Researcher: The starting design is a 77-residue minibinder with three helices: GKLTVKEHFNIMDKVVDKVQKFFKKAKKEVKDFPEFKKKSKEFAKEIIKTYGGKGNPDEEDPEVEEFLEADYDALFR

Its target is UPF0102 protein HN882_03335 from a Planctomycetaceae bacterium: MDIRTLGFVTINILWGVATGLMAWLSRIFPTCLPRGLLCRQKKSDSHRLGQLAEQLAARFLLRRGYSVLGRRVDYGVGEMDLVMADHVCRPSQVVVVEVKALRRIDYRRPEASVGPAKLRRLQSAGIDYIKRHHLQQVDLRIDVIAIHWPHGAWRPDVRYIKDCN

Predicted structure:
């Protein structure tokens, strides 16, 4: 049970909320991430970009006062990369986060956008998640985190698109 | 026991409120990193006591120390 590590989760939230709130309030400081996620990597070609991007996105949002409700949730209507709770907005919301990860621009697929059909599938899956977990009084939001991590780059570019439709 | 997703959501909603208040108070009152670390441990213990967690904030963890150092730097830079 993850609550048995609540002390660690609390400390991660202390880290994430301070950094995220100060950045959100236009404070000036560098974005800090756990060393293992953003270190310079000799082995970038052997890593699965999608898994790293999901971990990075989750930690990015933890720093902003979100918590993780679920990962890679699939009820058959569509896979949700991350299901998060936004505890900073009032009232709090359940957020389905689509994570996009690129090393190079794919000229055949525009980056970062969620089309109407995919948005509908994510909305349906999110509503199902809310029903299954008895959160019917909590509003649902769909966000996108786009991560662009070129080969050899020390840090990815992270773009957060809140409430993307 | 195990927490449901709903219970986790409600607990974390309250915890984040308390975290925000903790940081506002710490910015005004804390003078150095050792004091910040001490107060952060006390805060974590209070959260565990209030909400039934089982973590041990007195257990040293280098990753947690790194997070606390970064939070301190962000508050007092």

How does the binder sit?

Modeller: All structures and outcomes here are computed predictions, and real binding may differ. Helix 1 dominates. Binder Val5, Lys6 and Phe9 cover a patch including target Leu69, Tyr129, Leu135 and Val138. Binder Met12 and Val16 rest against target His87, while Asp13 and Asp17 form salt bridges to target Arg90.

Researcher: Taking that as the baseline, what does F22P/A74K do?

Modeller: It is expected to hurt. Neither position holds a target contact before or after, but proline may distort helix 1, and the binder shifts.

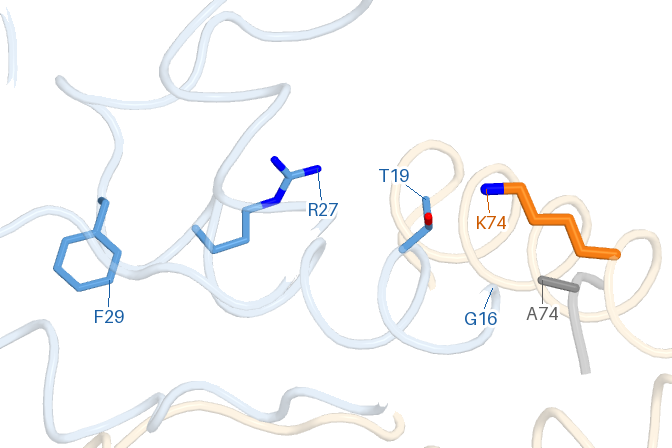
A74K, with the old side chain gray, the new orange, and target residues, including Thr19 and Arg27, blue. The close-ups each come from a single predicted structure, whose polar contacts are dashed; the discussion ignores those that don't recur across predictions.

Researcher: And F23H/I47L/I48R?

Modeller: Little change is predicted. Binder position 23 leaves target Ala18, suggesting that contact is dispensable, and positions 47 and 48 stay unengaged.

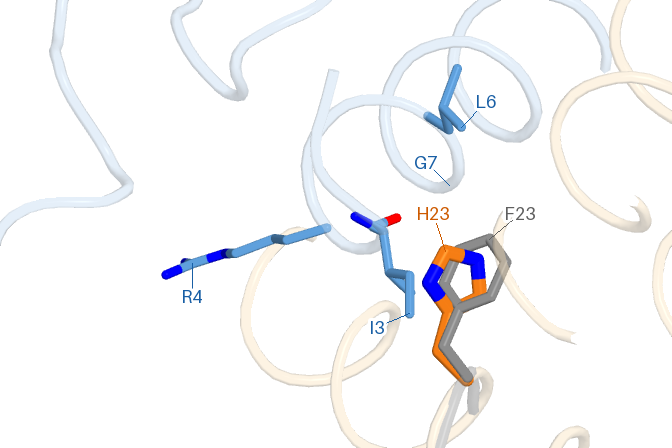
F23H with target Ile3, Arg4 and Leu6.

Researcher: What about D17E/E63H/A70L?

Modeller: The prediction is level. Binder Glu17 loses aspartate's bridge to target Arg90, and His63 only grazes target Arg35. New contacts may compensate: binder Gln20 hydrogen-bonds to Arg90, and Leu70 meets target Arg63.

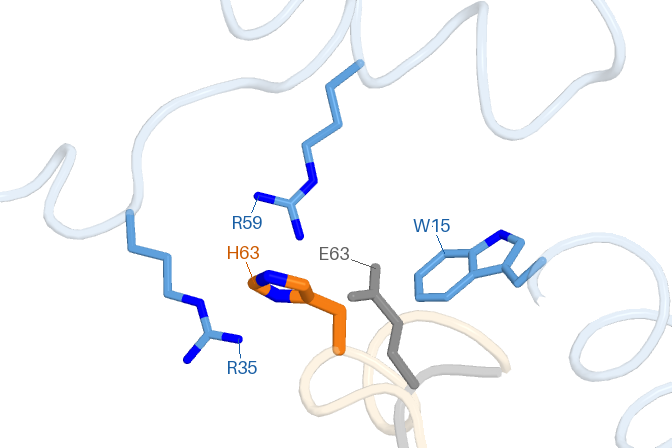
E63H with target Trp15, Arg35 and Arg59.

Researcher: D61E/D71V?

Modeller: Neither gain nor loss is expected. The binder sits differently, with position 71 trading target Ala18 for Asn12 and Ile13, and binder Glu61 brushing target Thr19.

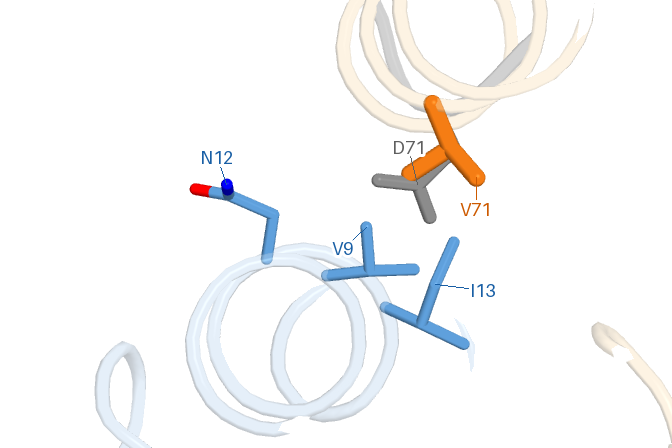
D71V with target Val9, Asn12 and Ile13.

Researcher: How does L3A/F67W fare?

Modeller: It is predicted to be neutral. Binder Ala3 gains a backbone hydrogen bond to target Thr31, and Trp67, replacing a scarcely engaged phenylalanine, lies against target Gly20, Ala23, Trp24 and Arg27. The contacts don't explain why nothing improves.

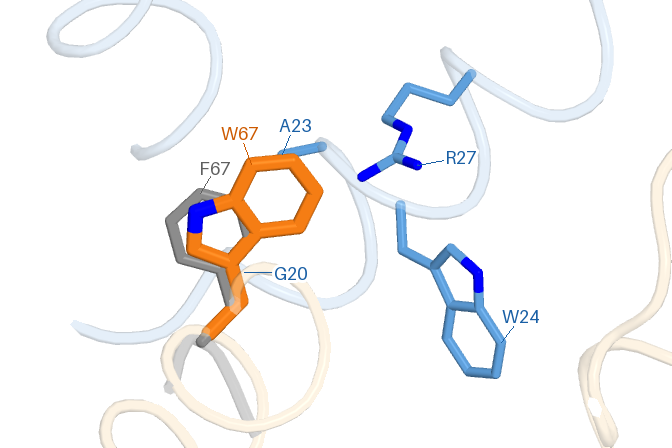
F67W with target Gly20, Ala23, Trp24 and Arg27.

Researcher: And D13S/V19S/F23L?

Modeller: No real change is expected. Binder Ser13 loses the salt bridge but hydrogen-bonds to target Arg90 and Ser92. Position 19 gives up a marginal contact, and position 23 moves from target Ala18 to Leu21.

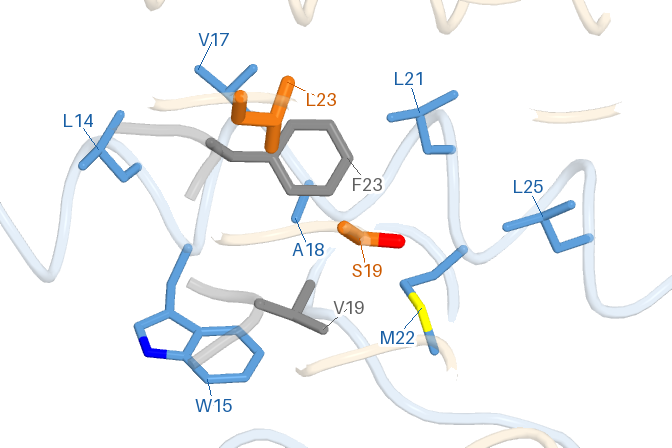
F23L and V19S with target Leu14, Ala18 and Leu21.

Researcher: L3T/R77M?

Modeller: This mutant is predicted to match the baseline. Both positions gain contacts, to no evident benefit: binder Thr3 makes a backbone hydrogen bond with target Thr31, and Met77 touches target Ile13.

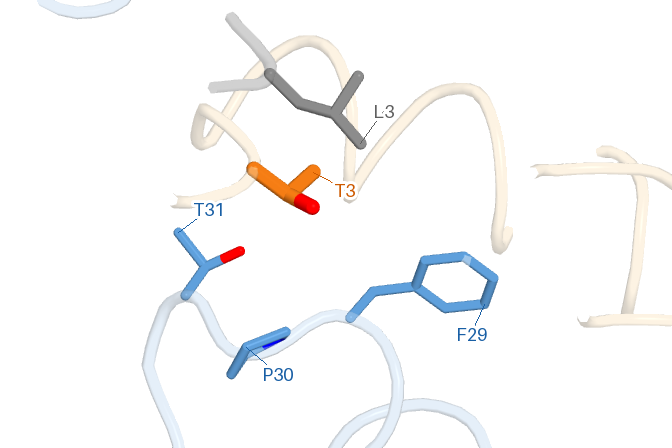
L3T with target Phe29, Pro30 and Thr31.

Researcher: What about F9N/I47V?

Modeller: That is a large predicted loss, and the binder can no longer be placed reliably. Binder Phe9 sat among target Ala85, His87, Leu135 and Val138, whereas Ile47 had no lasting contact. Putting a small polar amide into that largely hydrophobic site is the likelier cause, though it isn't isolated.

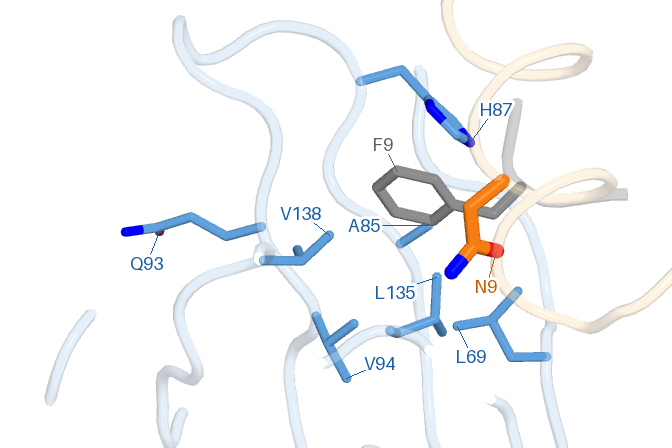
F9N overlaid on the baseline pose, with target Ala85, Leu135 and Val138.

Researcher: And V16Y/F23R/F67D?

Modeller: It is expected to help and becomes the baseline. Where binder Val16 reached only target His87, the larger tyrosine also reaches Met22, Gly65 and Val88. Binder Asp67 bridges to target Arg59 and Arg63, offering a charge phenylalanine lacked, and binder Glu63 also pairs with Arg59. Position 23 leaves target Ala18 and just skims Leu21. Broader packing and charge pairing may both contribute.

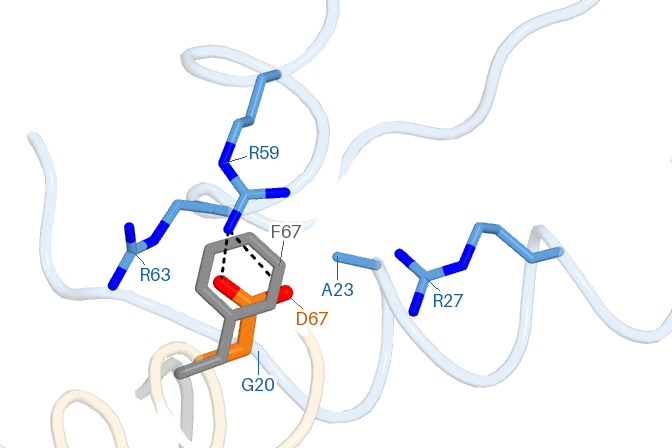
F67D with target Gly20, Arg59 and Arg63.

Researcher: From there, what does D13E/A44I/L68N do?

Modeller: It brings a predicted loss. Binder Glu13 keeps target Ser92 but loses His87 and Arg90, perhaps being too long. Polar Asn68 abandons leucine's packing against target Leu21 and Trp24, although binder Ile44 extends from Trp24 to target Leu21 and Leu25.

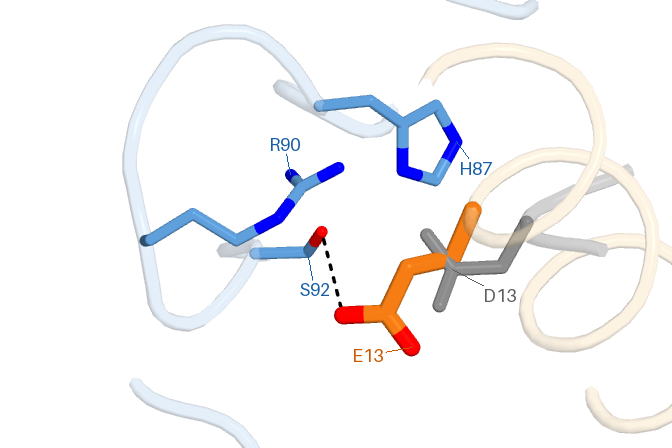
D13E with target His87, Arg90 and Ser92.

Researcher: H8Y/R23M/K54L?

Modeller: The prediction hardly moves. Binder Tyr8 keeps target Phe29 and adds Leu33 and Leu69, while binder Met23 settles against target Leu21. Position 54 retains its hydrogen bond to target Ile28, which uses only backbone atoms.

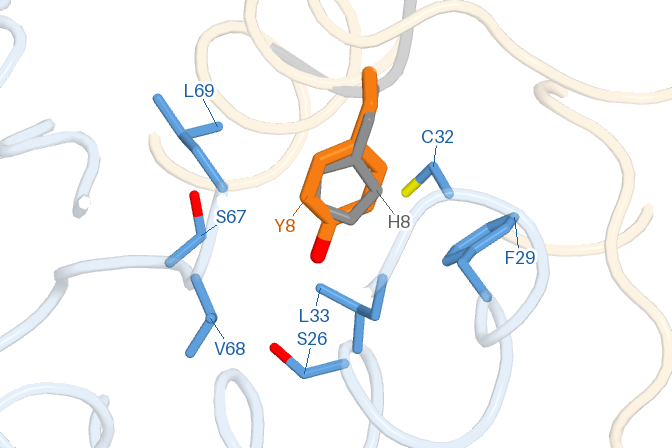
H8Y with target Phe29, Leu33 and Leu69.

Researcher: How about K54R/A74I?

Modeller: It is expected to make little difference. Binder Arg54 keeps that backbone bond and adds target Pro30, and Ile74 reaches target Ala18, which alanine did not. These additions apparently matter little.

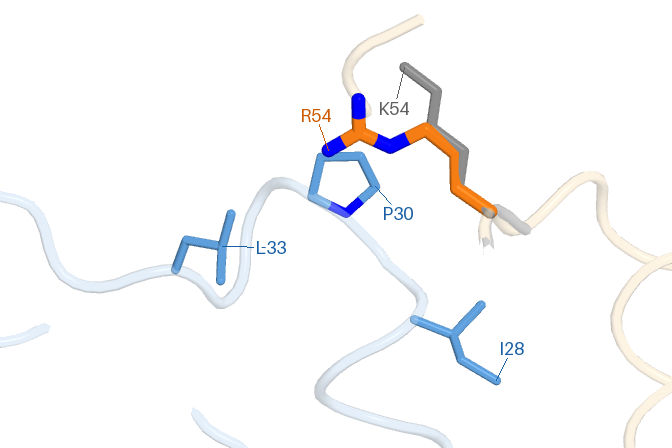
K54R with target Ile28, Pro30 and Leu33.

Researcher: And V15A/A44D/K54S?

Modeller: A loss is predicted. Binder Ser54 preserves the backbone bond, but the shortened position 15 loses target Leu25, and the now charged position 44 loses target Trp24. That hydrophobic face probably prefers nonpolar partners.

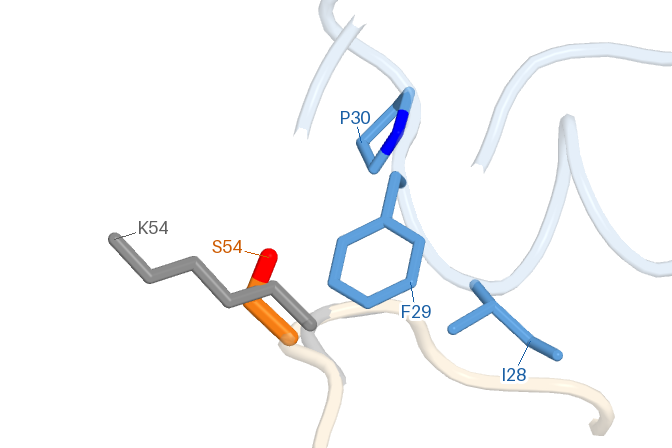
K54S with target Ile28, Phe29 and Pro30.

Researcher: What about H8Y/A70G?

Modeller: This is a predicted gain, and both mutations join the baseline. Binder Tyr8 adds target Thr31 and Leu69 to histidine's Phe29 contact, while position 70 stays unengaged. Elsewhere, binder Lys41 meets target Trp24, Glu63 pairs with target Arg27, and Arg23 hydrogen-bonds to target Ala18's backbone. H8Y also appeared in a neutral mutant, so it cannot take sole credit.

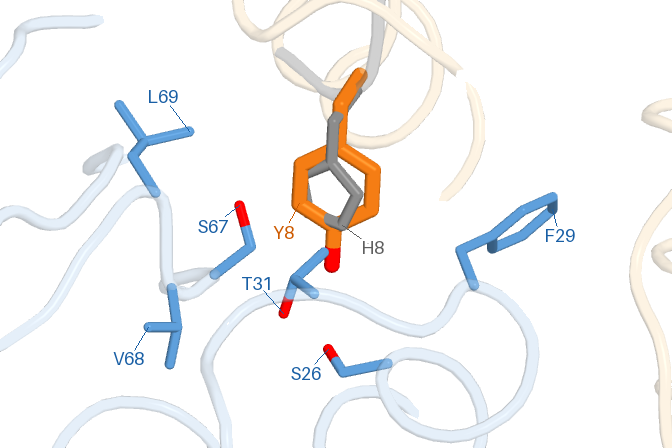
H8Y with target Phe29, Thr31 and Leu69.

Researcher: F9I/R23I/V64S?

Modeller: These are expected to hurt. Binder Ile9 keeps target Leu69 and Leu135 but loses Ala85, Ser92 and Val138, suggesting it fills the site less well than a ring. Binder Ile23 swaps a hydrogen bond for packing, and Ser64 loses valine's contact with target Trp24.

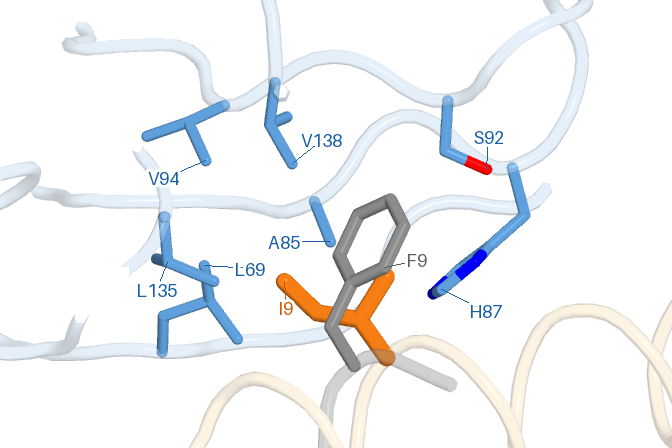
F9I with target Leu69, Ala85, Leu135 and Val138.

Researcher: How does D13S/D71S/L75I fare?

Modeller: It gives a predicted loss. Binder Ser13 still hydrogen-bonds to target Arg90 and Ser92, but lacks the salt bridge and the bond to target His87. Binder Asp71 accepted backbone hydrogen bonds from target Gly20 and Leu21, which serine scarcely reaches. Position 75 remains unengaged.

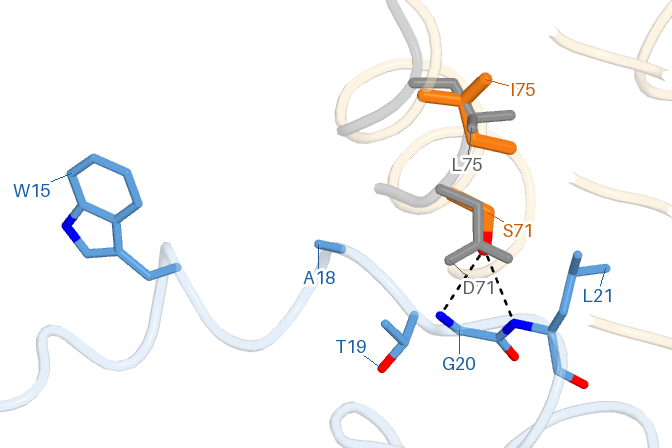
D71S and L75I with target Thr19, Gly20 and Leu21.

Researcher: And D13S/P62E?

Modeller: That pair is expected to hurt. Binder Ser13 loses the same interactions, position 62 has no stable contact either way, and binder Glu63 parts from target Arg27. D13S was tolerated in an earlier mutant, so any cost seems to depend on context.

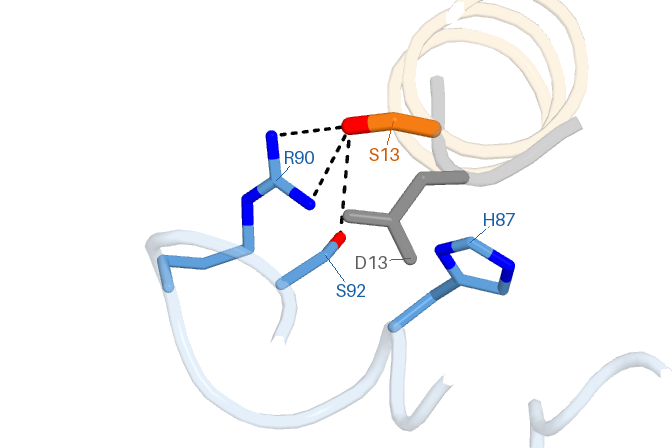
D13S with target His87, Arg90 and Ser92.

Researcher: What about K27R/G53V/L68M?

Modeller: The prediction is a loss. Binder position 27 leaves target Trp15, and position 68 leaves target Leu21 and Trp24. Binder Lys54 loses its backbone bond to target Ile28, possibly because valine at 53 restricts a loop that glycine let bend.

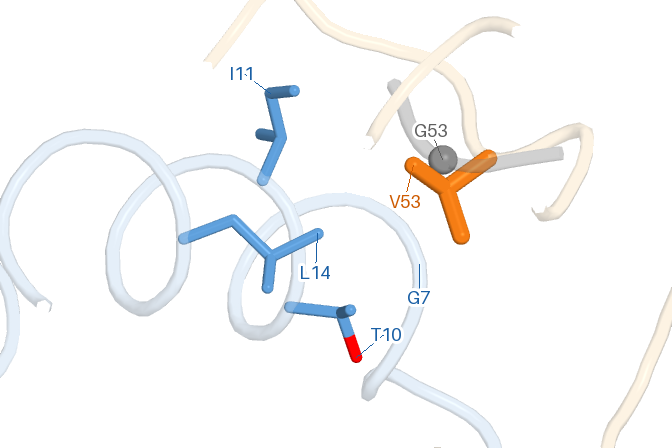
G53V with target Thr10, Ile11 and Leu14.

Researcher: Which design is best overall?

Modeller: The one carrying H8Y/V16Y/F23R/F67D/A70G, a large predicted gain over the start, with a confidently modelled interface: GKLTVKEYFNIMDKVYDKVQKFRKKAKKEVKDFPEFKKKSKEFAKEIIKTYGGKGNPDEEDPEVEEDLEGDYDALFR

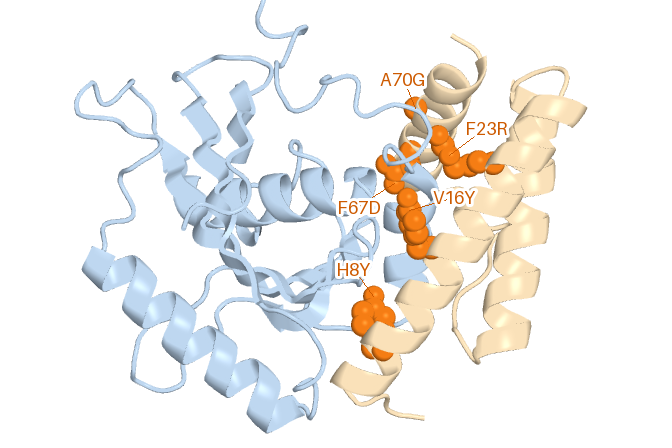
The final complex, with target pale blue, binder pale orange and mutated side chains as orange spheres.

Researcher: What does this target want from a binder?

Modeller: The predictions favor aromatics on helix 1: Phe9 among target Leu69, Leu135 and Val138, Tyr8 against target Phe29, and Tyr16 beside target Met22 and His87. They favor binder acids facing arginines or backbone amides: Asp13 at target Arg90, Asp67 at target Arg59 and Arg63, Glu63 at target Arg27, and Asp71 at target Gly20 and Leu21. Binder positions 15, 44, 64 and 68 appear best nonpolar, covering target Leu21, Trp24 and Leu25.

They disfavor shrinking Phe9, making those nonpolar positions polar, and possibly putting proline in helix 1 or replacing binder Gly53. Because the mutations come in groups, each preference remains an inference.